# A nanobody against an IS3 family transposase

A helical surface dotted with acids and bases poses an awkward chemical problem. Its charged groups are comfortable in water, so a binder that covers them has to offer suitable partners while also fitting the hydrophobic side chains between them. The surface here belongs to an IS3 family transposase from Piscirickettsia salmonis, possibly just one domain of it, and the binder is a nanobody. Nothing here has been tested at the bench: all structures and outcomes are computed.

Target sequence: MVACNLVTLPRASYYRKKQHQSDDAEIISELKTLASKHKRWGCDKMVAYLKNKGKPWNHKRIRRVYIEMGLNT

Starting nanobody: QVKLQESGGGLVQPGESLTLSCAVSVRLSDFNLVGWYRQAPGKQREMVASINKSGTAYYLDSVKGRFTVSRDNTKNTVKLQMNSLKPEDTAIYYCNADILRNGGLIDYWGQGTQVTVSS

Predicted starting complex, target first:
């Protein structure tokens, strides 16, 4: 039971943790490609691009991977 | 200059193991995500395994449970332990490391090492 333990993250973050983590390798690869090609893109623009390309990953999952890769700095 | 040098590739039989090693010429702890990509003939290059500064590893689904990536910041070395090798693992394996500098991501790549698993 984790609903009461989430201080800063919405319910979607909880379900993101429960989704297939096996896809993170593909998310990482896509984000590295975008970061290399678009040096001025931030997380929101990369998320919008990937969702428009038809990727099945929700916004919170892509953001988590973006942060774990260190792109937020 | 940053240099990445792979070693440990070769020809093996199905079910055998190999350890790939990547020597990094500068302080490995400065890099965000480090790991391994592969490219088989006629296919696009794909991420096989990566590991971040915190030690969290990410794997291609088809290699999970068989491959293990590690980074040793003391020895400036990234390793890929490859167990239960299959013919579909045949590819050139590339060491990769990235770092965020001046508002952009800079990727560094090794020359690649061939891994061949006989069919």
């Amino acid at each position: 039971m984790v609903a009461c333990n989430l201080v800063t993250l919405p319910r979607a973050s909880y379900y993101r943790k429960k989704q297939h983590q096996s896809d993170d390798a593909e998310i990482i690869s896509e984000l590295k490609t975008l970061a290399s090609k678009h040096k001025r893109w931030g997380c929101d623009k990369m998320v919008a691009y990937l969702k428009n390309k038809g990727k099945p990953w929700n916004h919170k999952r892509i953001r988590r991977v973006y942060i774990e890769m260190g792109l937020n700095t | 200059q940053v240099k990445l040098q792979e070693s440990g590739g070769g020809l093996v039989q199905p079910g055998e193991s190999l350890t790939l090693s990547c020597a990094v010429s500068v302080r490995l702890s400065d890099f965000n995500l480090v790991g391994w990509y592969r490219q088989a003939p006629g296919k696009q290059r794909e991420m096989v395994a990566s590991i971040n500064k915190s030690g969290t590893a990410y794997y291609l689904d088809s290699v999970k449970g068989r491959f293990t990536v590690s980074r040793d910041n003391t020895k400036n070395t990234v390793k890929l332990q490859m167990n239960s090798l299959k013919p579909e693992d045949t590819a050139i394996y590339y060491c990769n490391a990235d770092i965020l500098r001046n508002g952009g991501l800079i990727d560094y790549w090794g020359q690649g090492t061939q891994v061949t698993v006989s069919s």

Residues are numbered sequentially along each chain, not by an antibody scheme. Each round mutates the running best, initially the starting nanobody, which the model cannot place on the target with confidence.

## The CDR2 and CDR3 loops

Round 1 combines Tyr58Gln in CDR2 with Leu105Glu in CDR3; neither original residue has contacts we can trust. The pair underperforms in silico and is dropped. The pose remains uncertain, so the loss has no structural explanation.

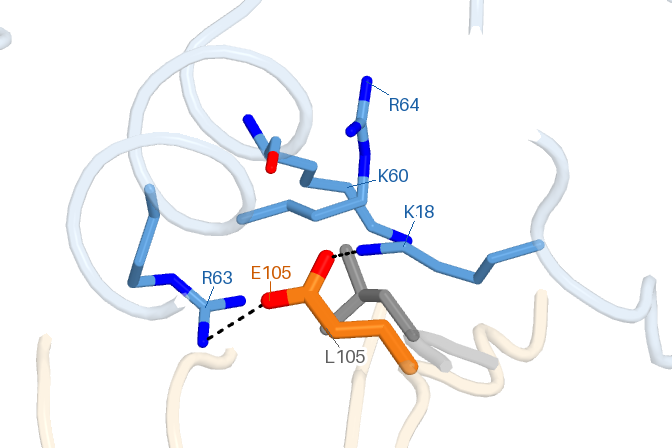
Leu105Glu near target Lys18, Lys60, Arg63 and Arg64, with the old binder laid onto the new pose, the old side chain gray, the new one orange and target residues blue. The close-ups each come from a single predicted structure, whose polar contacts are dashed; some don't hold up in repeat predictions, and the text doesn't count them.

Round 2 puts an acid in CDR3 with Asn96Asp, again with no known partners for the old residue. By the model, this variant is less likely to bind. It still finds no dependable orientation and is set aside.

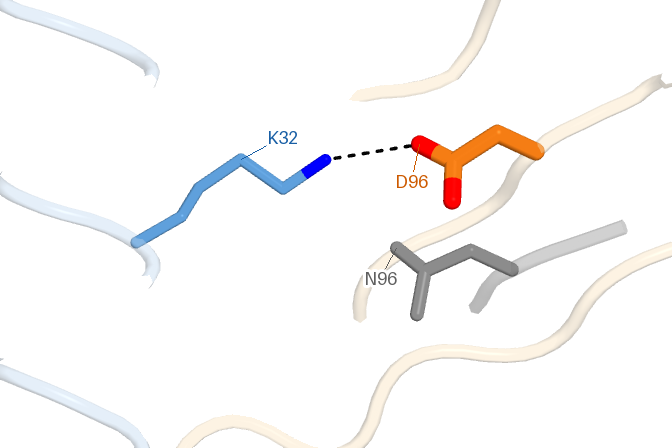
Asn96Asp beside target Lys32.

In round 3, Asn52Tyr enlarges a CDR2 residue whose contacts are equally unsettled. The prediction hardly moves. The ring brings no convincing pose, and the starting design stays.

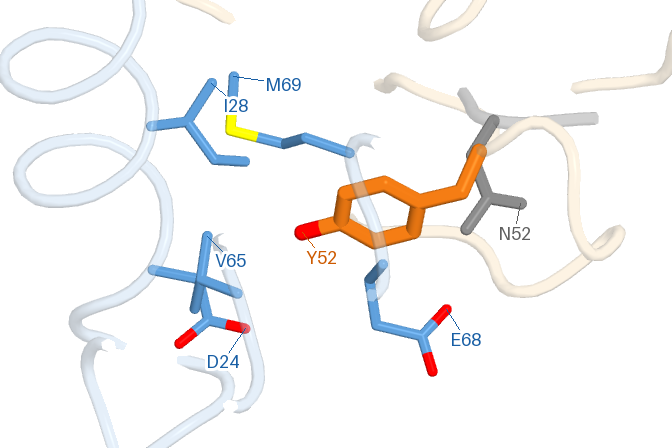
Asn52Tyr with target Asp24, Ile28, Val65, Glu68 and Met69.

Round 4 tries Thr56Lys in CDR2, where the threonine has no assignable partner. The modelled interface improves greatly, making this the running best. A pose now emerges, with Lys56 lying against target Glu68 and forming a salt bridge to it. Lysine probably supplies the reach and charge that threonine lacks, enough to outweigh the like charge of target Arg64 nearby.

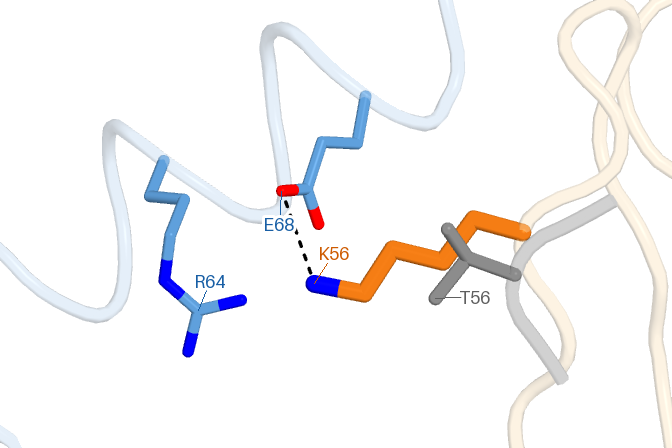
Thr56Lys with target Arg64 and Glu68.

## The helical face around target Ile28 and Lys32

Round 5 makes Asp98Ala, removing a CDR3 acid that rests against target Lys32 in a salt bridge. The mutant outperforms in silico and is carried forward. Ala98 only grazes the lysine, while binder Leu33 gains contact with it and binder Leu100 leaves target Thr73. Perhaps the carboxylate costs more to strip of water than its salt bridge repays at this spot.

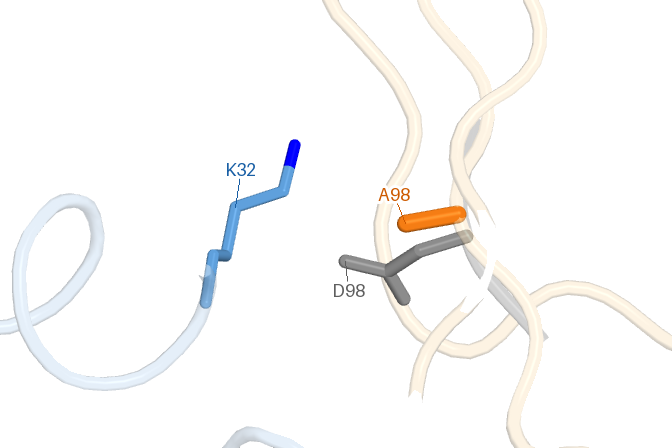
Asp98Ala next to target Lys32.

Round 6 pairs Leu33Ile with Tyr58Met. Leu33, in CDR1, touches target Ile28, Lys32 and Met69, while Tyr58 covers target Asp24, Ile28 and Glu68 and hydrogen-bonds to the glutamate. The modelled interface deteriorates sharply, and both mutations are discarded. Ile33 keeps only Met69, Met58 keeps only Ile28, and binder Asn32 loses its hydrogen bond to the Met69 backbone. New framework contacts at target Asp23 and Ala25 apparently cannot compensate, though the blame cannot be divided between the mutations.

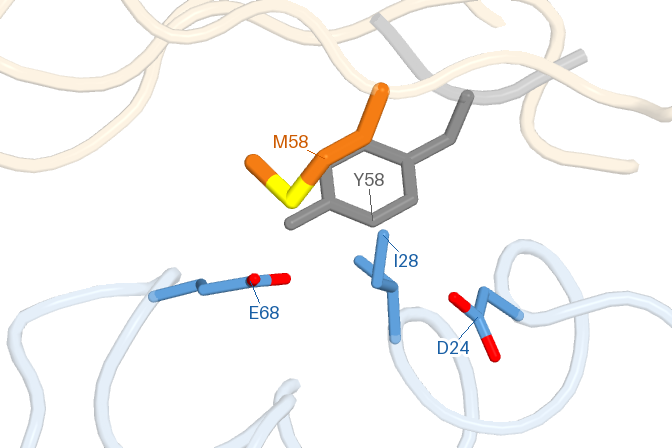
Tyr58Met with target Asp24, Ile28 and Glu68.

## CDR3, CDR1 and the target's loops

Round 7 introduces Asn102Asp at a CDR3 position that just brushes target Lys39. The variant performs about as well as the running best in silico and is not kept. Asp102 does form a salt bridge with Lys39, but a pair at the watery rim may be worth little.

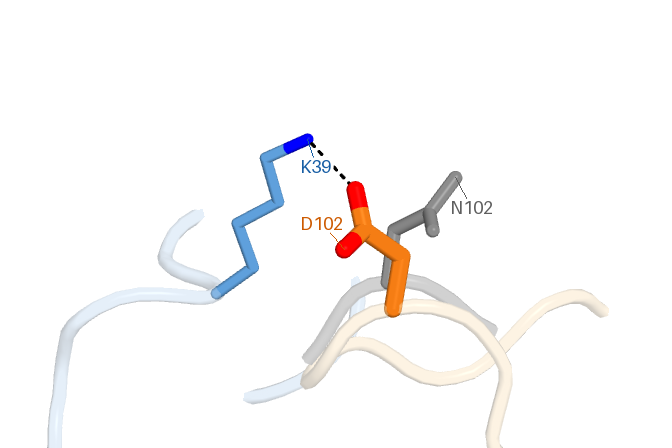
Asn102Asp and target Lys39.

Round 8 is Leu105Phe. The leucine sits against target Lys32 and Ala35, with a backbone-to-backbone hydrogen bond to the latter. The modelled interface holds steady, so leucine stays. Phe105 contacts target Lys32, Met69 and Leu71, and its backbone bonds to Ser36, which looks like an even exchange.

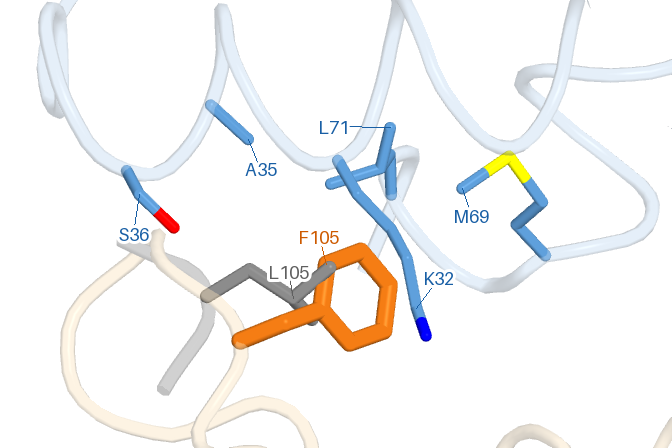
Leu105Phe among target Lys32, Ala35, Ser36, Met69 and Leu71.

Round 9 changes CDR1 with Asn32Lys and Leu33Ile. Binder Asn32 hydrogen-bonds to the backbone of target Met69, and Leu33 spans target Ile28, Lys32 and Met69. The model finds the double mutant less likely to bind, and it is rejected. The new lysine lies on target Gly70 and bonds to Thr73 instead, while Ile33 retains only Ile28. Either the lost backbone bond or the poorer reach of a beta-branched side chain could be responsible.

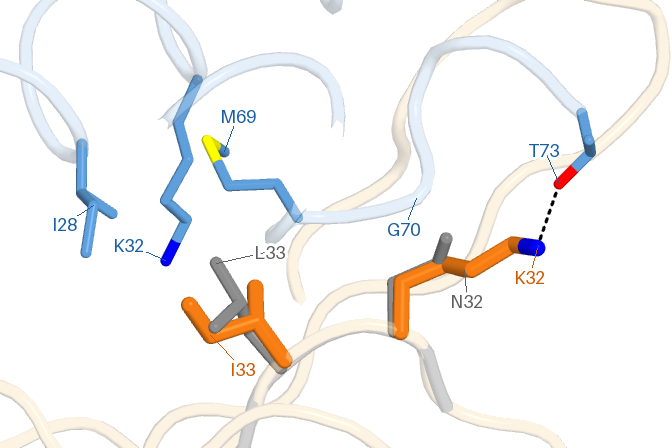
Leu33Ile and Asn32Lys with target Ile28, Lys32, Met69, Gly70 and Thr73.

In round 10, Gly103Gln adds a side chain where CDR3 skims target Ala35, His38 and Lys39. There is no appreciable change in silico, and glycine remains. The glutamine only glances off Lys39, suggesting it mostly faces solvent.

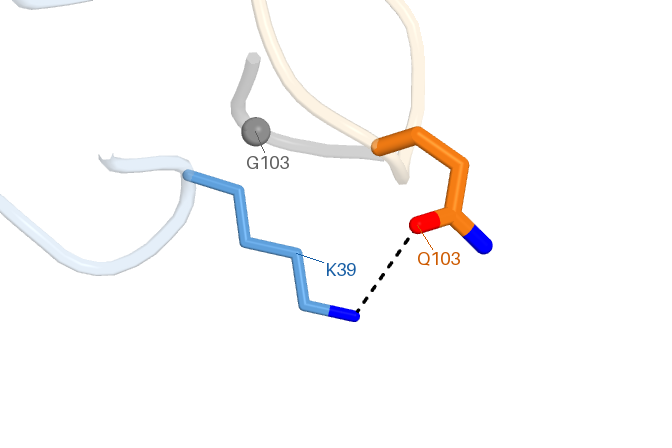
Gly103Gln near target Lys39, with the old binder laid onto the new pose.

Round 11 tests Ala98Tyr, where the alanine scarcely reaches target Lys32. By the model, binding is about as likely as before, and alanine is retained. Tyr98 leans on target Lys32 and Met69 and bonds to the Met69 backbone, but binder Asn32 loses that same bond and Leu33 loses target Ile28 and Lys32. The ring seems merely to take over its neighbours' work.

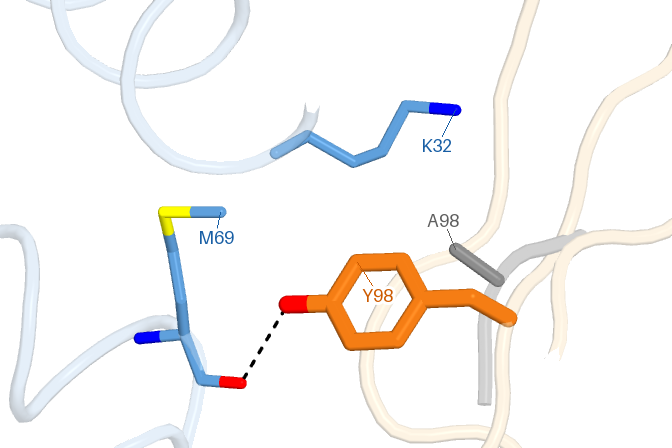
Ala98Tyr with target Lys32 and Met69.

## CDR2 and the flanking loops

Round 12 removes a hydroxyl with Tyr58Phe. The tyrosine lies across target Asp24, Ile28 and Glu68, hydrogen-bonded to Glu68. This mutant underperforms in silico and is dropped. Phe58 still touches Ile28 and Glu68, but the hydrogen bond and the Asp24 contact disappear, and binder Leu33 slips off target Ile28 and Lys32. The hydroxyl probably helps seat the ring on this partly acidic patch.

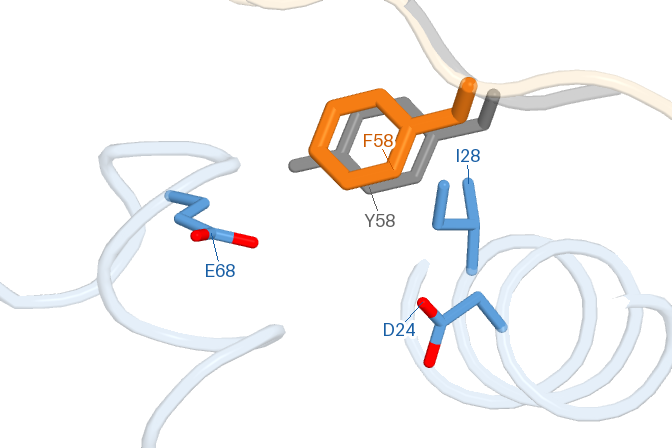
Tyr58Phe with target Asp24, Ile28 and Glu68.

Round 13 combines Val34Ala in CDR1 with Gly55Leu in CDR2, neither position being in consistent contact with the target. The modelled interface improves, and the pair joins the running best. The new residues make no lasting contact either. Elsewhere, binder Asp107 and the Leu105 backbone gain hydrogen bonds to target Ser36, and Tyr58 trades packing on target Glu68 for Ala25 while keeping its hydrogen bond. Binder Leu33 leaves target Ile28. An indirect effect on loop shape is plausible, but neither mutation can be credited alone.

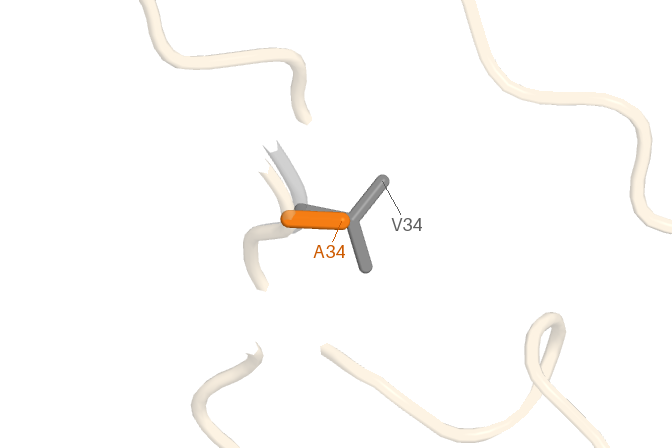
Val34Ala, with no target residue close enough to be drawn.

Round 14 makes Tyr58Gln and Tyr59Phe in CDR2. Tyr58 now covers target Asp24, Ala25 and Ile28 and bonds to Glu68, whereas Tyr59 only grazes target Ser22 and Ala25. The variant is less likely to bind, by the model, and is not kept. Gln58 holds Asp24 and Ile28 but misses Ala25 and Glu68, Phe59 remains marginal, and binder Asp61 loses its bond to target Ser22. Position 58 is the likelier cause, though it is not isolated here.

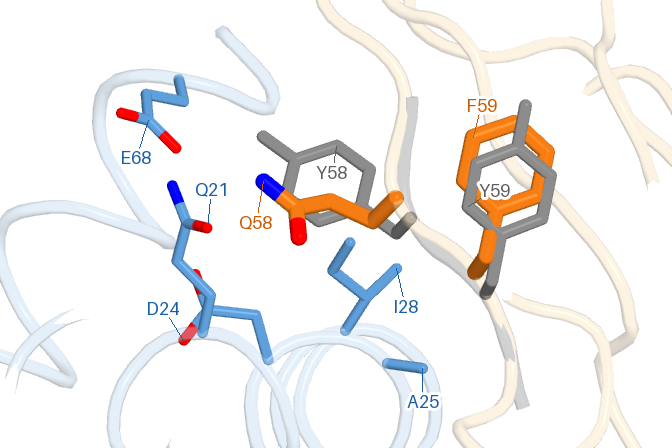
Tyr58Gln and Tyr59Phe with target Gln21, Asp24, Ala25, Ile28 and Glu68.

Round 15 revisits Asn102Asp on the updated design, where the asparagine still lightly touches target Lys39. The prediction is essentially unchanged, and the mutation is passed over. This time no salt bridge forms, although binder Met47 picks up target Ser29. The charge pair appears neither dependable nor important.

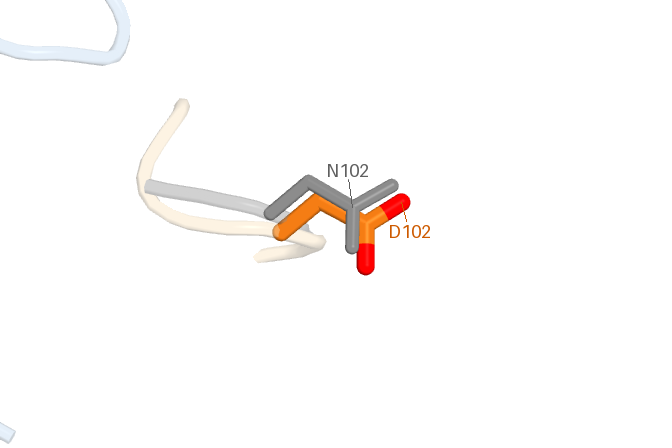
Asn102Asp, with no target residue within drawing range.

Round 16 replaces adjacent CDR3 glycines through Gly103Ala and Gly104Met. Both brush target Lys39, and Gly104 also brushes Ala35. The modelled interface comes out level, so the glycines stay. Met104 settles against Lys39 and Ala103 remains peripheral, while the hydrogen bonds to target Ser22 and Ser36 vanish. The gain may simply cancel the losses.

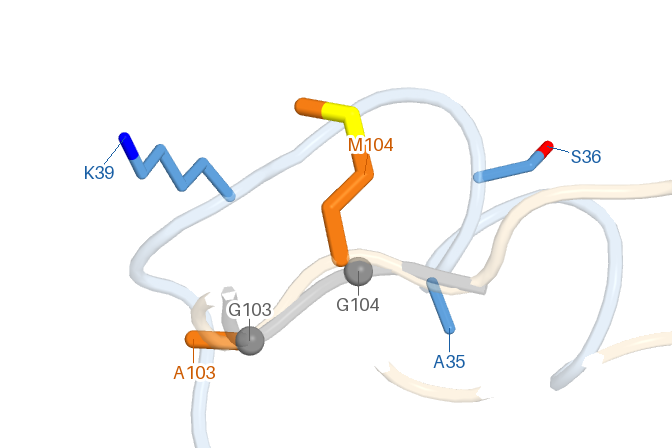
Gly104Met and Gly103Ala with target Ala35, Ser36 and Lys39.

Round 17 tries Ser54Asn at a CDR2 position with no regular target partner. It ties with the running best in silico and is not adopted. Asparagine finds no partner either, consistent with a position outside the interface.

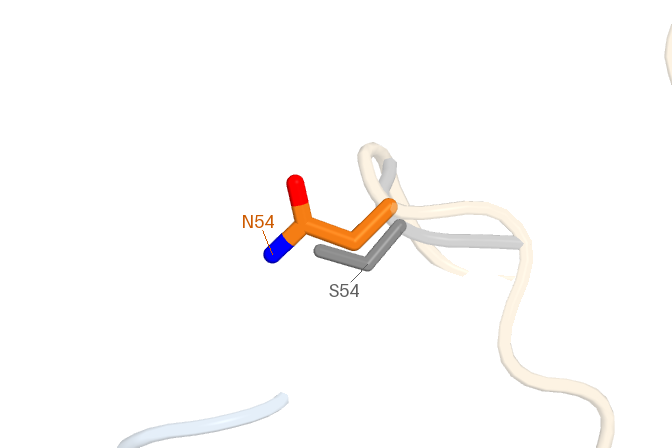
Ser54Asn, with no target residue near enough to show.

Round 18 applies Tyr58Met alone, replacing the ring that rests on target Asp24, Ala25 and Ile28 and bonds to Glu68. The modelled interface deteriorates, and tyrosine stays. Met58 touches Ile28 and Glu68 without a hydrogen bond; binder Asn32 shifts from the target's Met69 backbone to that of Gly70, and Leu33 loses target Lys32. Every replacement at 58 with a readable pose has lost the bond to Glu68, suggesting that ring and hydroxyl are needed together.

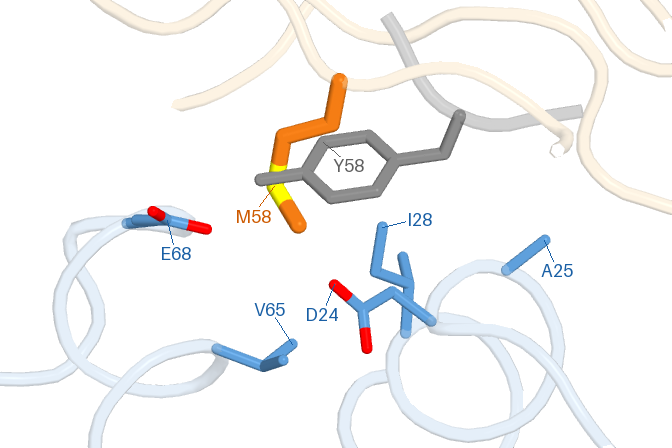
Tyr58Met with target Asp24, Ala25, Ile28, Val65 and Glu68.

Round 19 joins Asn32His in CDR1 to Asp107Thr in CDR3. Binder Asn32 bonds to the target's Met69 backbone, while Asp107 forms a salt bridge with target Lys32 and a hydrogen bond with Ser36. The model rates this variant far less likely to bind, and it is discarded. His32 merely rests on target Gly70, Thr107 hardly reaches Lys32 or Ser36, and binder Asp61 lets go of target Ser22. Losing so many polar links at once probably explains the drop, though each mutation's share is unknown.

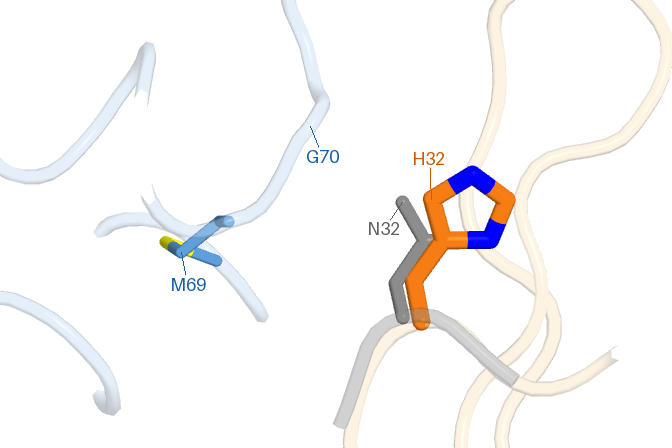
Asn32His with target Met69 and Gly70.

## The whole interface

The overall best is the round 13 design, carrying Val34Ala, Gly55Leu, Thr56Lys and Asp98Ala. It far outperforms the start in silico, although its predicted interface is only moderately confident.

Final nanobody: QVKLQESGGGLVQPGESLTLSCAVSVRLSDFNLAGWYRQAPGKQREMVASINKSLKAYYLDSVKGRFTVSRDNTKNTVKLQMNSLKPEDTAIYYCNAAILRNGGLIDYWGQGTQVTVSS

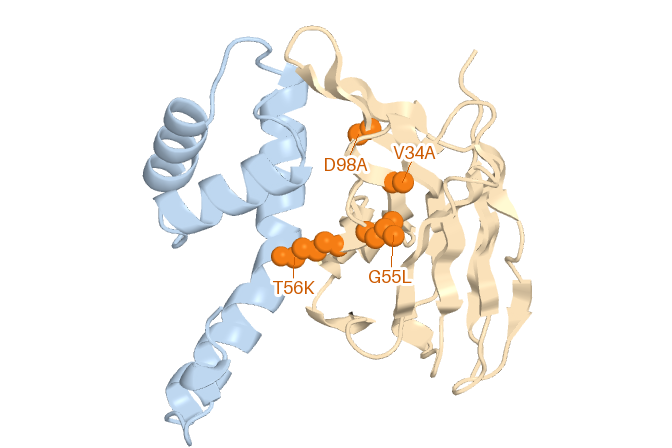
The final complex, with the target pale blue, the binder pale orange and side chains that differ from the start as orange spheres.

The predictions most clearly favor a CDR2 that engages target Glu68, with a long, positive side chain at binder position 56 and tyrosine at 58. That ring also covers target Ala25 and Ile28, alongside framework Met47.

Around target Lys32, the favored design packs Leu33 and a large hydrophobic residue at 105, while Tyr37, Asn96 and Asp107 supply polar partners. Position 98 does better uncharged, with alanine sufficient. Binder Asn32 bonds to the target's Met69 backbone. Asn32, Leu33 and Asp107 look worth preserving, though each was changed only in double mutants, and Ala34 and Leu55 are supported only as a pair.

The model argues against replacing Tyr58, placing an acid at 98, or giving up the polar side chains at binder positions 32 and 107 together. Extra bulk or charge at 102 to 104, facing target Lys39, brings no predicted benefit.